Side chains at the interface of a minibinder and adenylate kinase

Our target is adenylate kinase from the Patescibacteria group: MKAVIFGPQGCGKGTQGELLADRFDVPLVGAGDLFRAEIARGTQLGKLAEESVSNGKLAPDELVNGIMSRQLKTLDLSHGFILDGYPRDVDQAVFLQRILPLNVAVCIKISDATAVKRLLSRRQCPACKTVYSLTDAPPMKPGRCSLCGTKLVKRTDDTDNTIRERLATYHFMTEPLTRYYRERGILLMLNGEQPIPYVFDDLIKKLAKLGFVA

Our starting design is a minibinder of 91 residues: MPKGLSRRERRRLERVDRKIQEMRDLMMARTMEKYDSGELSKDEARDLLLDTKDFFADTFRLYGLEPPPGPDPGPDSPDQRRWYREYKRRQ

Predicted structure:
């Protein structure tokens, strides 16, 4: 299984990606981690990408593709993998398919209203990174992580205006990946409105129909 | 430039070629600036210039383009110093 998982912020792709990676015993590869690895090697290429974003623009696709290509070569992906956070637009997807062909693309779909509600109610443990929802998956004790007891925080970028801007960017840049992957016959659509276990059961059933069985 | 391309495909690759060159030139110039200020040692600057050259040569090839010639990657090499002076004049 050589997959990408994508969807709007708040769709649950991180949770589903972790569950899927564990079930199939394949690496979950985060684009953000790969950018940080490029920066940590003492090169300045990742910093160039970040500086480009400071001008209100995404990093150029050619730079992102170059960094991802270099970093992906450092990993053993021969037995399968799940990408998260790359590709983020069609140009990146076309490039990626040439150098590291995917055989399945998983899109988790939710409405904007659901995304806003989930992200405004989201709290995170800064120590163990566990995510809670005040409405759907609250901690056992108010304000405290159920795993480690650390005080939960609201992310500073979980404001209504910031969330809506990110959703708009997703709809313009990333959502067109659904047409690209559908036309290539590898798209799986998931209803992300469901509870986590139901979304995962749906994912596993749809993968099994494509011949992917753990 | 690859042969057998449509006019549209050729124009696209020309834009990609320019974008990659601009990013490469920016990174080399930043390394030279840090070397000249004393932020980087000679060995550190040389290593970053080599990494930049190798990274972008690979990037050109990933798009089916030939990497254009660049200066020898020593921060004190006459070729690198000439390139950096010319880059600054264009800014």
């Amino acid at each position: 299984m050589k997959a990408v998982i994508f969807g709007p912020q708040g769709c649950g792709k991180g949770t589903q990606g972790e569950l899927l990676a564990d079930r199939f015993d394949v690496p979950l590869v985060g684009a953000g981690d790969l950018f940080r690895a490029e920066i940590a090697r003492g090169t300045q290429l990742g910093k160039l990408a970040e500086e480009s974003v400071s001008n209100g623009k995404l990093a150029p696709d050619e730079l992102v593709n170059g960094i991802m290509s270099r970093q992906l070569k450092t990993l053993d992906l021969s037995h399968g993998f799940i990408l998260d956070g790359y590709p983020r637009d069609v140009d990146q997807a076309v490039f990626l398919q040439r150098i590291l062909p995917l055989n399945v693309a998983v899109c988790i779909k939710i409405s904007d209203a659901t995304a806003v509600k989930r992200l405004l109610s989201r709290r995170q443990c800064p120590a163990c990174k566990t995510v809670y929802s005040l409405t759907d998956a609250p901690p056992m004790k108010p304000g405290r992580c159920s795993l480690c007891g650390t005080k939960l925080v609201k992310r500073t970028d979980d404001t209504d205006n910031t969330i809506r801007e990110r959703l708009a960017t997703y709809h313009f840049m990333t959502e067109p990946l659904t047409r690209y992957y559908r036309e290539r016959g590898i798209l799986l659509m998931l209803n992300g409105e469901q509870p986590i276990p139901y979304v995962f059961d749906d994912l596993i059933k749809k993968l099994a129909k494509l011949g992917f069985v753990a | 430039m690859p042969k057998g391309l449509s006019r549209r495909e050729r124009r696209r690759l020309e834009r990609v070629d320019r974008k990659i060159q601009e990013m490469r030139d920016l990174m080399m110039a930043r390394t030279m600036e840090k070397y000249d200020s004393g932020e980087l040692s000679k060995d550190e600057a040389r290593d970053l210039l080599l990494d930049t050259k190798d990274f972008f040569a690979d990037t050109f090839r990933l798009y089916g383009l030939e990497p254009p010639p660049g200066p020898d990657p020593g921060p004190d090499s006459p070729d690198q110093r000439r390139w950096y002076r010319e880059y600054k004049r264009r800014q």

The site is mostly helical. The target's Leu45, Leu48, Leu63 and Ile67 form a hydrophobic patch, with charged residues such as Glu51, Glu62 and Arg70 around it and Phe95 further along. The binder meets this surface with Lys19, Ile20, Met23, Met27 and Arg30 on its first helix, and Asp51, Phe55, Leu62 and Tyr63 on its second. Every structure and outcome here is computed, with no measurement behind it. At each step we compare an edit with the best design so far, the incumbent.

We begin by altering the binder with Met27Phe, and its predicted grip tightens. Methionine, on the first helix, lies against the target's Leu45 and Leu48. Phenylalanine keeps those partners and also reaches the target's Ala49 and Leu63, so the broad ring probably covers the hydrophobic patch more fully. This variant becomes the incumbent.

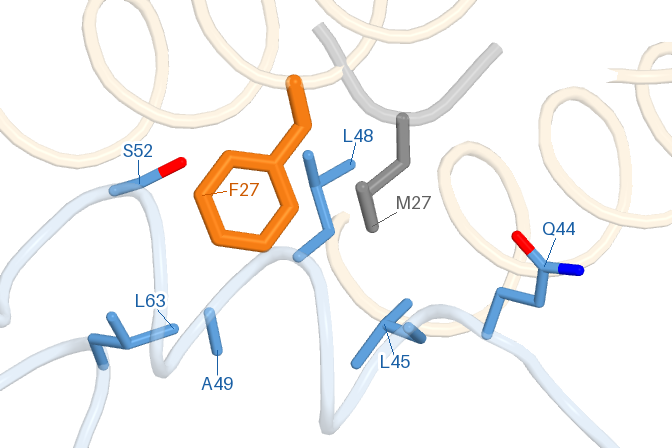
Met27Phe, with the old side chain in gray, the new one in orange, and target residues including Leu45, Leu48, Ala49 and Leu63 in blue. These views use one predicted model apiece and draw its polar contacts as dashes; the text counts only contacts that most of the models share.

Were the binder to take on Phe56Ile, the expected result would be a large loss of binding. Phe56, on the second helix, only grazes the target's Leu63, yet with isoleucine the binder cannot be placed reliably. So faint a contact does not explain the loss, though the ring may support the binder's own fold. Phe56 stays.

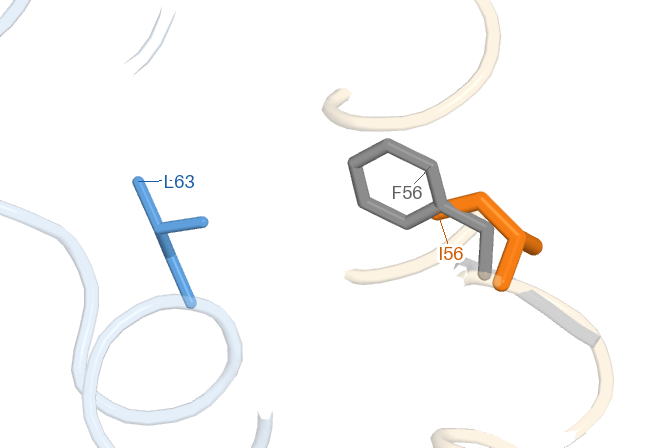
Phe56Ile, shown with the target's Leu63.

Modelled binding strength for the Leu48Met variant is lower than for the incumbent. The binder's Leu48, on the second helix, rests against the target's Gln44, Leu45 and Leu48. Methionine retains only Gln44. Both side chains are hydrophobic, so the branched shape of leucine seems to be what suits this spot, and we keep it.

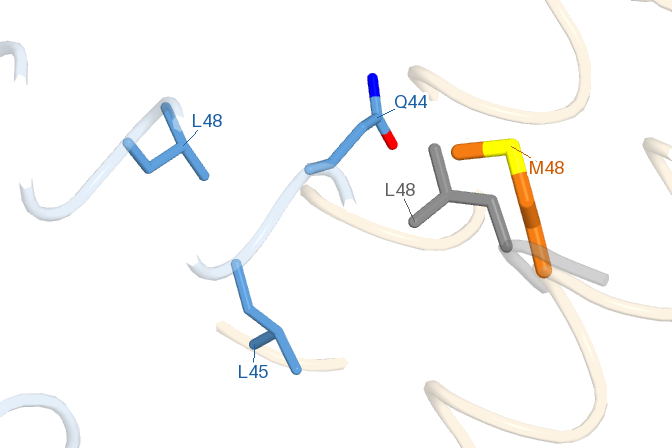
The binder's Leu48Met beside the target's Gln44, Leu45 and Leu48.

Next comes Lys34Arg, and predicted affinity worsens. Lys34, on the first helix, forms a salt bridge with the target's Glu51. Arginine instead lies against the target's Gln44 and hydrogen bonds to it, while the binder's Phe27 loses touch with target Ala49. The positive charge is preserved, but it apparently finds a less useful partner. The incumbent stands.

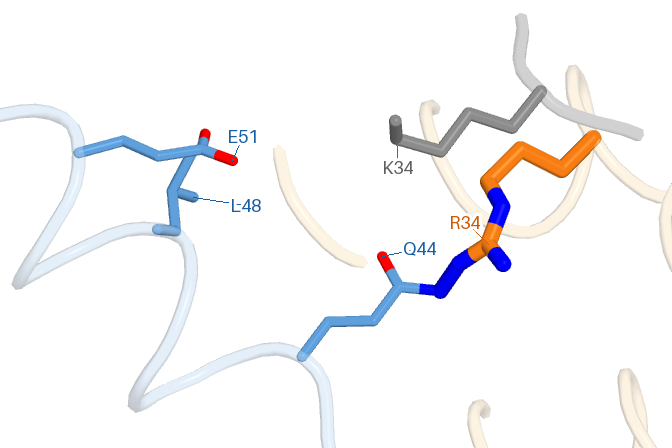
Lys34Arg with target residues Gln44, Leu48 and Glu51.

The binder is now altered by Leu40Asn, which loosens its computed grip. Leu40 sits in the loop between the helices and brushes the target's Gln44, whereas asparagine makes no lasting contact. Elsewhere, binder Thr31 gains a hydrogen bond to target Gln44 and binder Phe56 meets target Leu45, but binder Lys34 comes near the like charge of target Lys47, and Phe27 leaves target Ala49. These indirect changes may add up to the loss. We retain leucine.

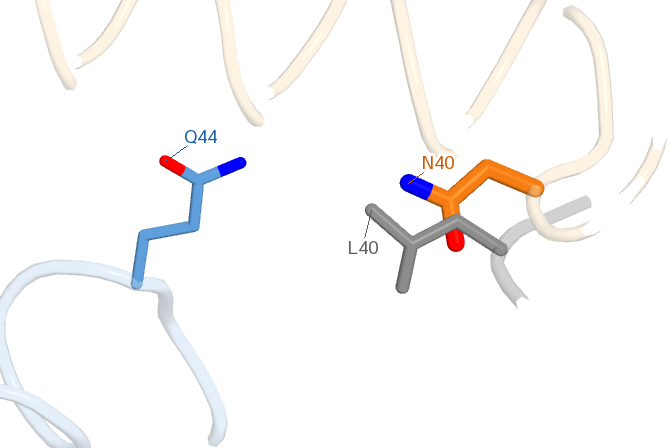
Leu40Asn and the target's Gln44.

If the binder took on Phe56Val, it would be predicted to bind far less well. The light touch of Phe56 on the target's Leu63 again gives way to a complex with no dependable arrangement. Valine and isoleucine are both smaller than phenylalanine and branch close to the backbone, which helices tolerate less well. Either property could matter, and the contacts cannot tell us which. The edit is dropped.

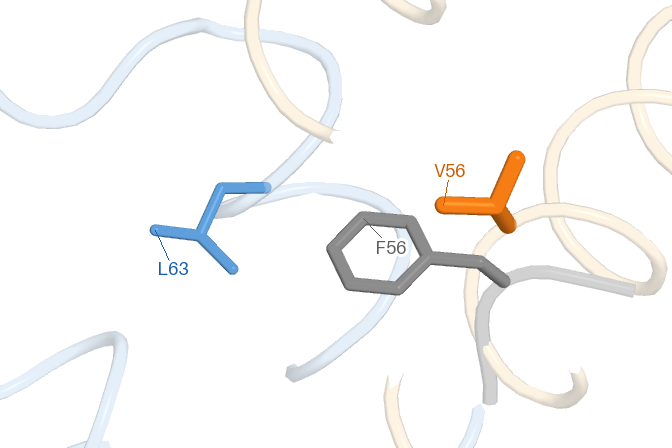
Phe56Val, shown with the target's Leu63.

For the Leu62Asp variant, predicted binding strength is far higher than for the incumbent. Leu62, on the second helix, leans on the target's Phe95 and has a backbone hydrogen bond to its Arg98. Aspartate preserves these and adds a salt bridge with target Lys73, a hydrogen bond to Ser69 and contact with Ile99. A carboxylate seems to satisfy polar neighbours that leucine cannot. Further away, the binder's Arg30 and Asp51 gain salt bridges with target Glu51 and Arg41 respectively, and its Leu40 settles against target Gln44. We carry Asp62 forward with Phe27.

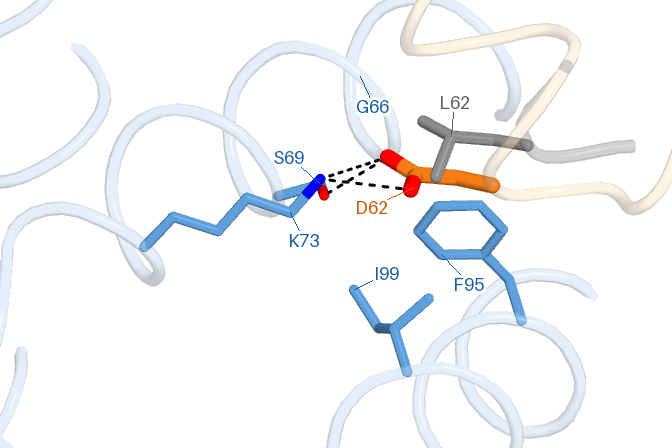
Leu62Asp among the target's Gly66, Ser69, Lys73, Phe95 and Ile99.

We turn to Phe55Ile, and computed affinity worsens sharply. From the second helix, Phe55 spans the target's Leu45, Leu63, Gly66, Ile67 and Arg70. Isoleucine holds Leu45 and Arg70 and picks up Thr43, but gives up the rest. The binder shifts, with Met23 moving from target Pro60 to Leu48, and Phe27 from target Ala49 and Leu63 to Gln44 and Lys47. The ring appears to set how the whole binder sits, and it stays.

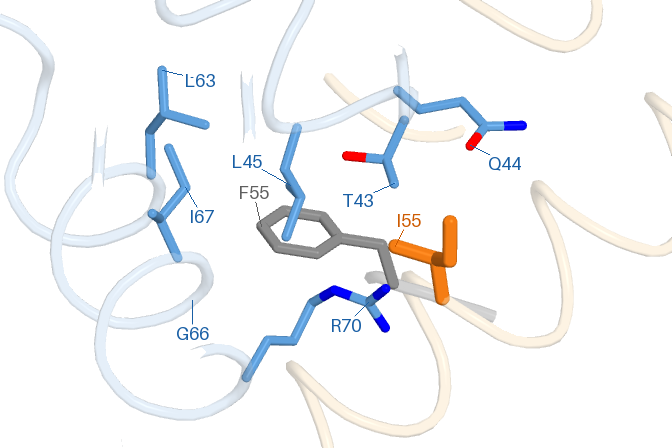
Phe55Ile with target residues including Thr43, Leu45, Leu63, Ile67 and Arg70.

Altering the binder by Arg12Ala loosens its predicted grip. Arg12, on the first helix, scarcely reaches the target's Val94, and alanine has no persistent partner. Binder Asp51 also loses contact with target Leu45. These small changes do not clearly account for the result. We keep the arginine.

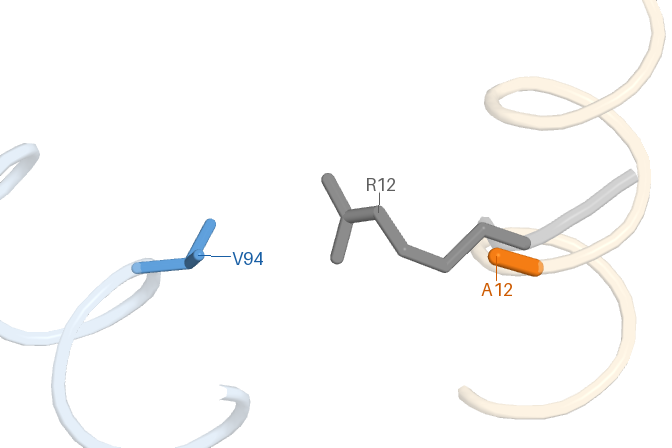
Arg12Ala and the target's Val94.

Were the binder to take on Ile20Leu, we would see an improvement in modelled binding. Either side chain, on the first helix, rests against the target's Glu62. Elsewhere, binder Asp51 gains packing and a hydrogen bond with target Thr43, while binder Arg30 loses its salt bridge to target Glu51. The local contact offers no explanation, although leucine's greater liking for helices may help. Leu20 joins Phe27 and Asp62 in the incumbent.

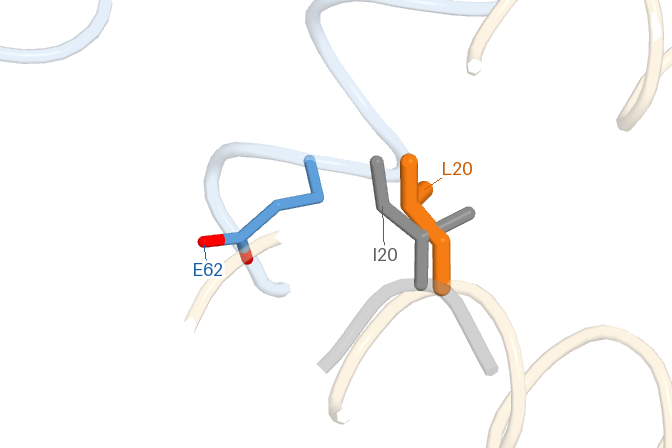
Ile20Leu beside the target's Glu62.

Binding strength for the Phe55Glu variant is predicted to be far lower than for the incumbent. Glutamate leaves the ring's seat around target Leu63, Gly66 and Ile67, lying instead against Thr43 and Gln44 and hydrogen bonding to the backbone of Gln44 and Leu45. The binder shifts, taking Met23 off target Pro60 and Leu63, and Phe27 off target Leu45. Binder Arg30 regains its salt bridge, but new polar contacts seem a poor exchange for hydrophobic packing. The incumbent is unchanged.

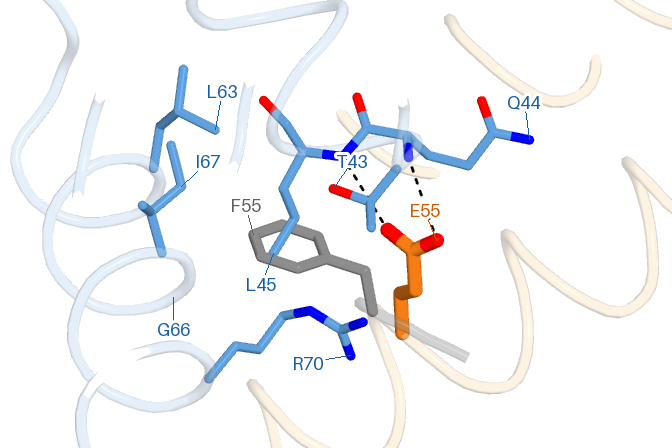
Phe55Glu with target residues including Thr43, Gln44, Leu45, Leu63 and Ile67.

The next step is Phe55Gly, and expected affinity falls steeply. Glycine removes the side chain that covers the target from Leu45 across to Arg70, and no convincing bound arrangement emerges. It may also weaken the helix, but what it shares with isoleucine and glutamate is the absence of the large ring. We keep Phe55.

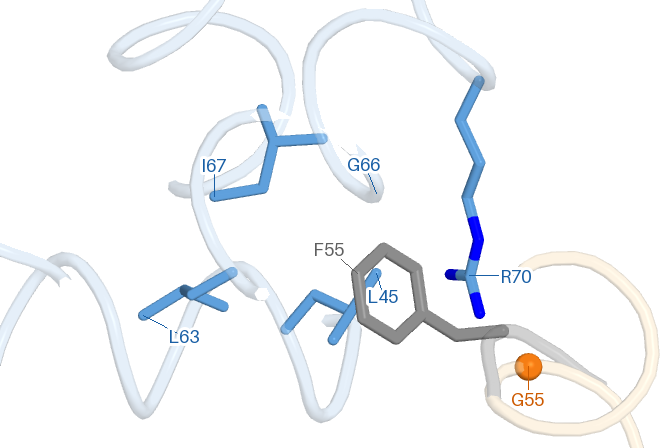
Phe55Gly with the target's Leu45, Leu63, Gly66, Ile67 and Arg70.

When the binder is altered by Tyr63Val, its modelled grip is greatly loosened. Tyr63, on the second helix, lies against the target's Glu62 and Phe95 and hydrogen bonds to its Asn65. With valine, the binder's position becomes uncertain. Presumably this short side chain can replace neither the reach of the ring nor its hydroxyl. The edit is set aside.

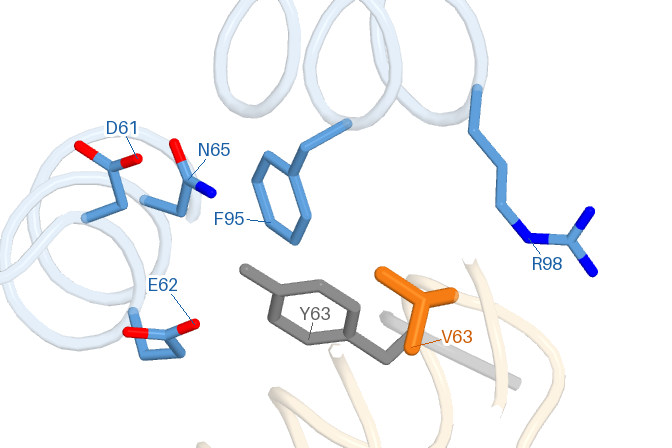
Tyr63Val among the target's Asp61, Glu62, Asn65, Phe95 and Arg98.

Should the binder take on Tyr63Asp, the predicted result would be a large loss of binding. There is again no trustworthy complex from which to read new contacts. Aspartate can accept hydrogen bonds, but like valine it has no ring to lay against target Phe95, and it might also be repelled by target Glu62. Tyrosine remains.

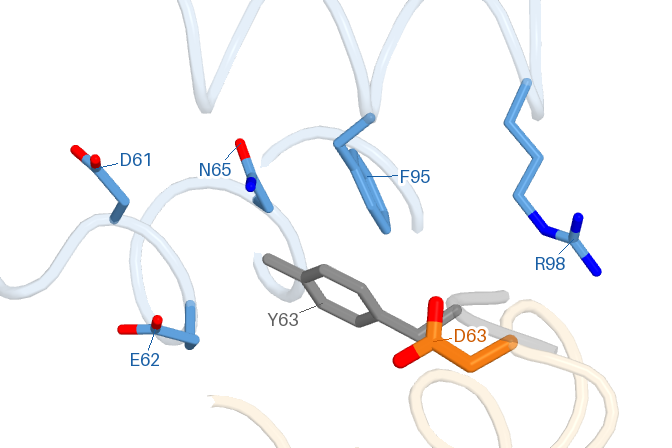
Tyr63Asp, laid onto the earlier design's pose, with target residues including Glu62, Asn65 and Phe95.

Computed binding strength for the Asp62His variant is far below the incumbent's. Histidine still touches the target's Phe95 and Ile99, but the salt bridge with Lys73 becomes a hydrogen bond, and the bonds to Ser69 and Arg98 disappear. Polarity alone seems insufficient here, so we hold on to aspartate.

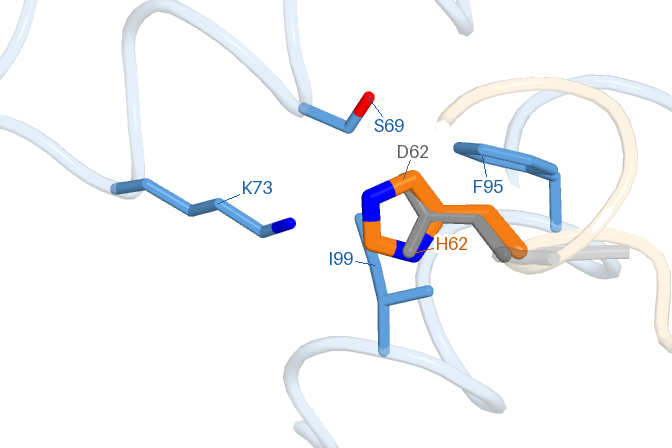
Asp62His with the target's Ser69, Lys73, Phe95 and Ile99.

Now we have Lys19Asp, and predicted affinity worsens greatly. Lys19, on the first helix, lies along the target's Glu62 and forms a salt bridge with it. Aspartate puts a negative charge beside that glutamate, probably turning attraction into repulsion. Binder Met23 also loses target Pro60, and Phe27 loses target Ala49 and Leu63. New contacts from the binder's Thr31 and Phe56 apparently do not compensate, and Lys19 stays.

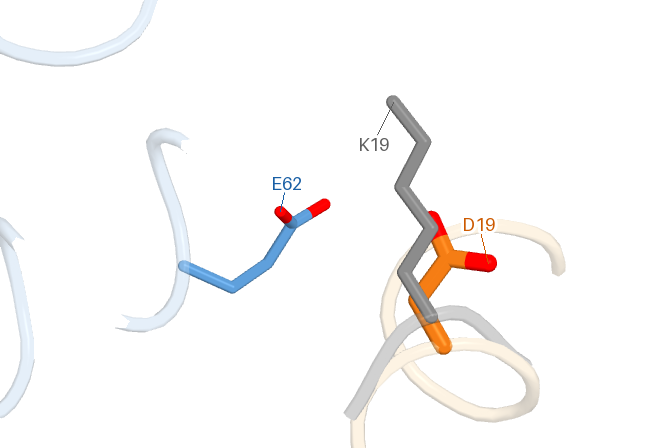
Lys19Asp beside the target's Glu62.

The binder is altered by Asp62Val, and its expected grip becomes much looser. Valine keeps the packing against target Phe95 and Ile99 and the backbone hydrogen bond to Arg98, but makes no bond to Ser69 or Lys73. The binder's Met23, Phe27 and Lys34 also lose target Leu63, Ala49 and Glu51 respectively. Leucine, histidine and valine all lack the Lys73 salt bridge and the Ser69 hydrogen bond, which suggests that these give aspartate its advantage. Asp62 is retained.

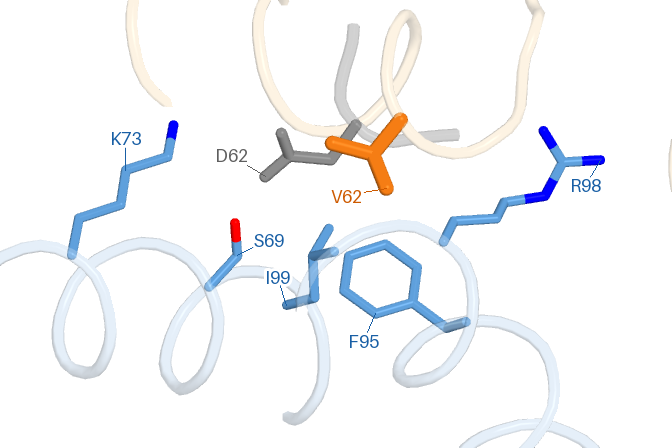
Asp62Val with the target's Ser69, Lys73, Phe95, Arg98 and Ile99.

The best design overall carries Ile20Leu, Met27Phe and Leu62Asp. It is predicted to bind far better than the starting design, and its interface is modelled with confidence.

Its sequence is: MPKGLSRRERRRLERVDRKLQEMRDLFMARTMEKYDSGELSKDEARDLLLDTKDFFADTFRDYGLEPPPGPDPGPDSPDQRRWYREYKRRQ

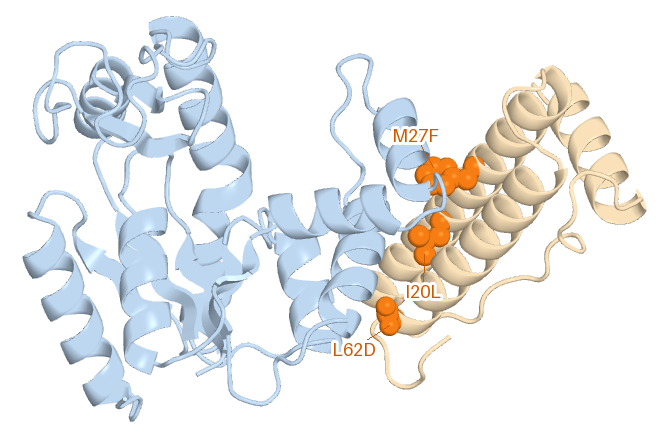
The whole final complex, with the target in pale blue, the binder in pale orange, and the side chains that differ from the start as orange spheres.

So what does this target want from a binder? Over its hydrophobic patch, the predictions favor aromatic rings: the binder's Phe55 across target Leu45, Leu63, Gly66 and Ile67, and its Phe27 against target Leu45, Leu48, Ala49 and Leu63. The binder's Met23 and Leu48 extend that packing, and its Tyr63 offers a ring to target Phe95 and a hydrogen bond to Asn65. Leucine is preferred to isoleucine at binder position 20, and to methionine at 48.

Around the patch, the predictions favor matched charges. That means aspartate at binder position 62, facing target Lys73 and Ser69, and lysines at binder positions 19 and 34, facing target Glu62 and Glu51.

They argue against replacing the rings at binder positions 55 and 63 with smaller or acidic side chains, placing a negative charge beside target Glu62, or assuming that arginine can stand in for lysine. They also favor keeping the binder's Arg12, Leu40 and especially Phe56, since a residue that hardly meets the target can still matter to predicted binding.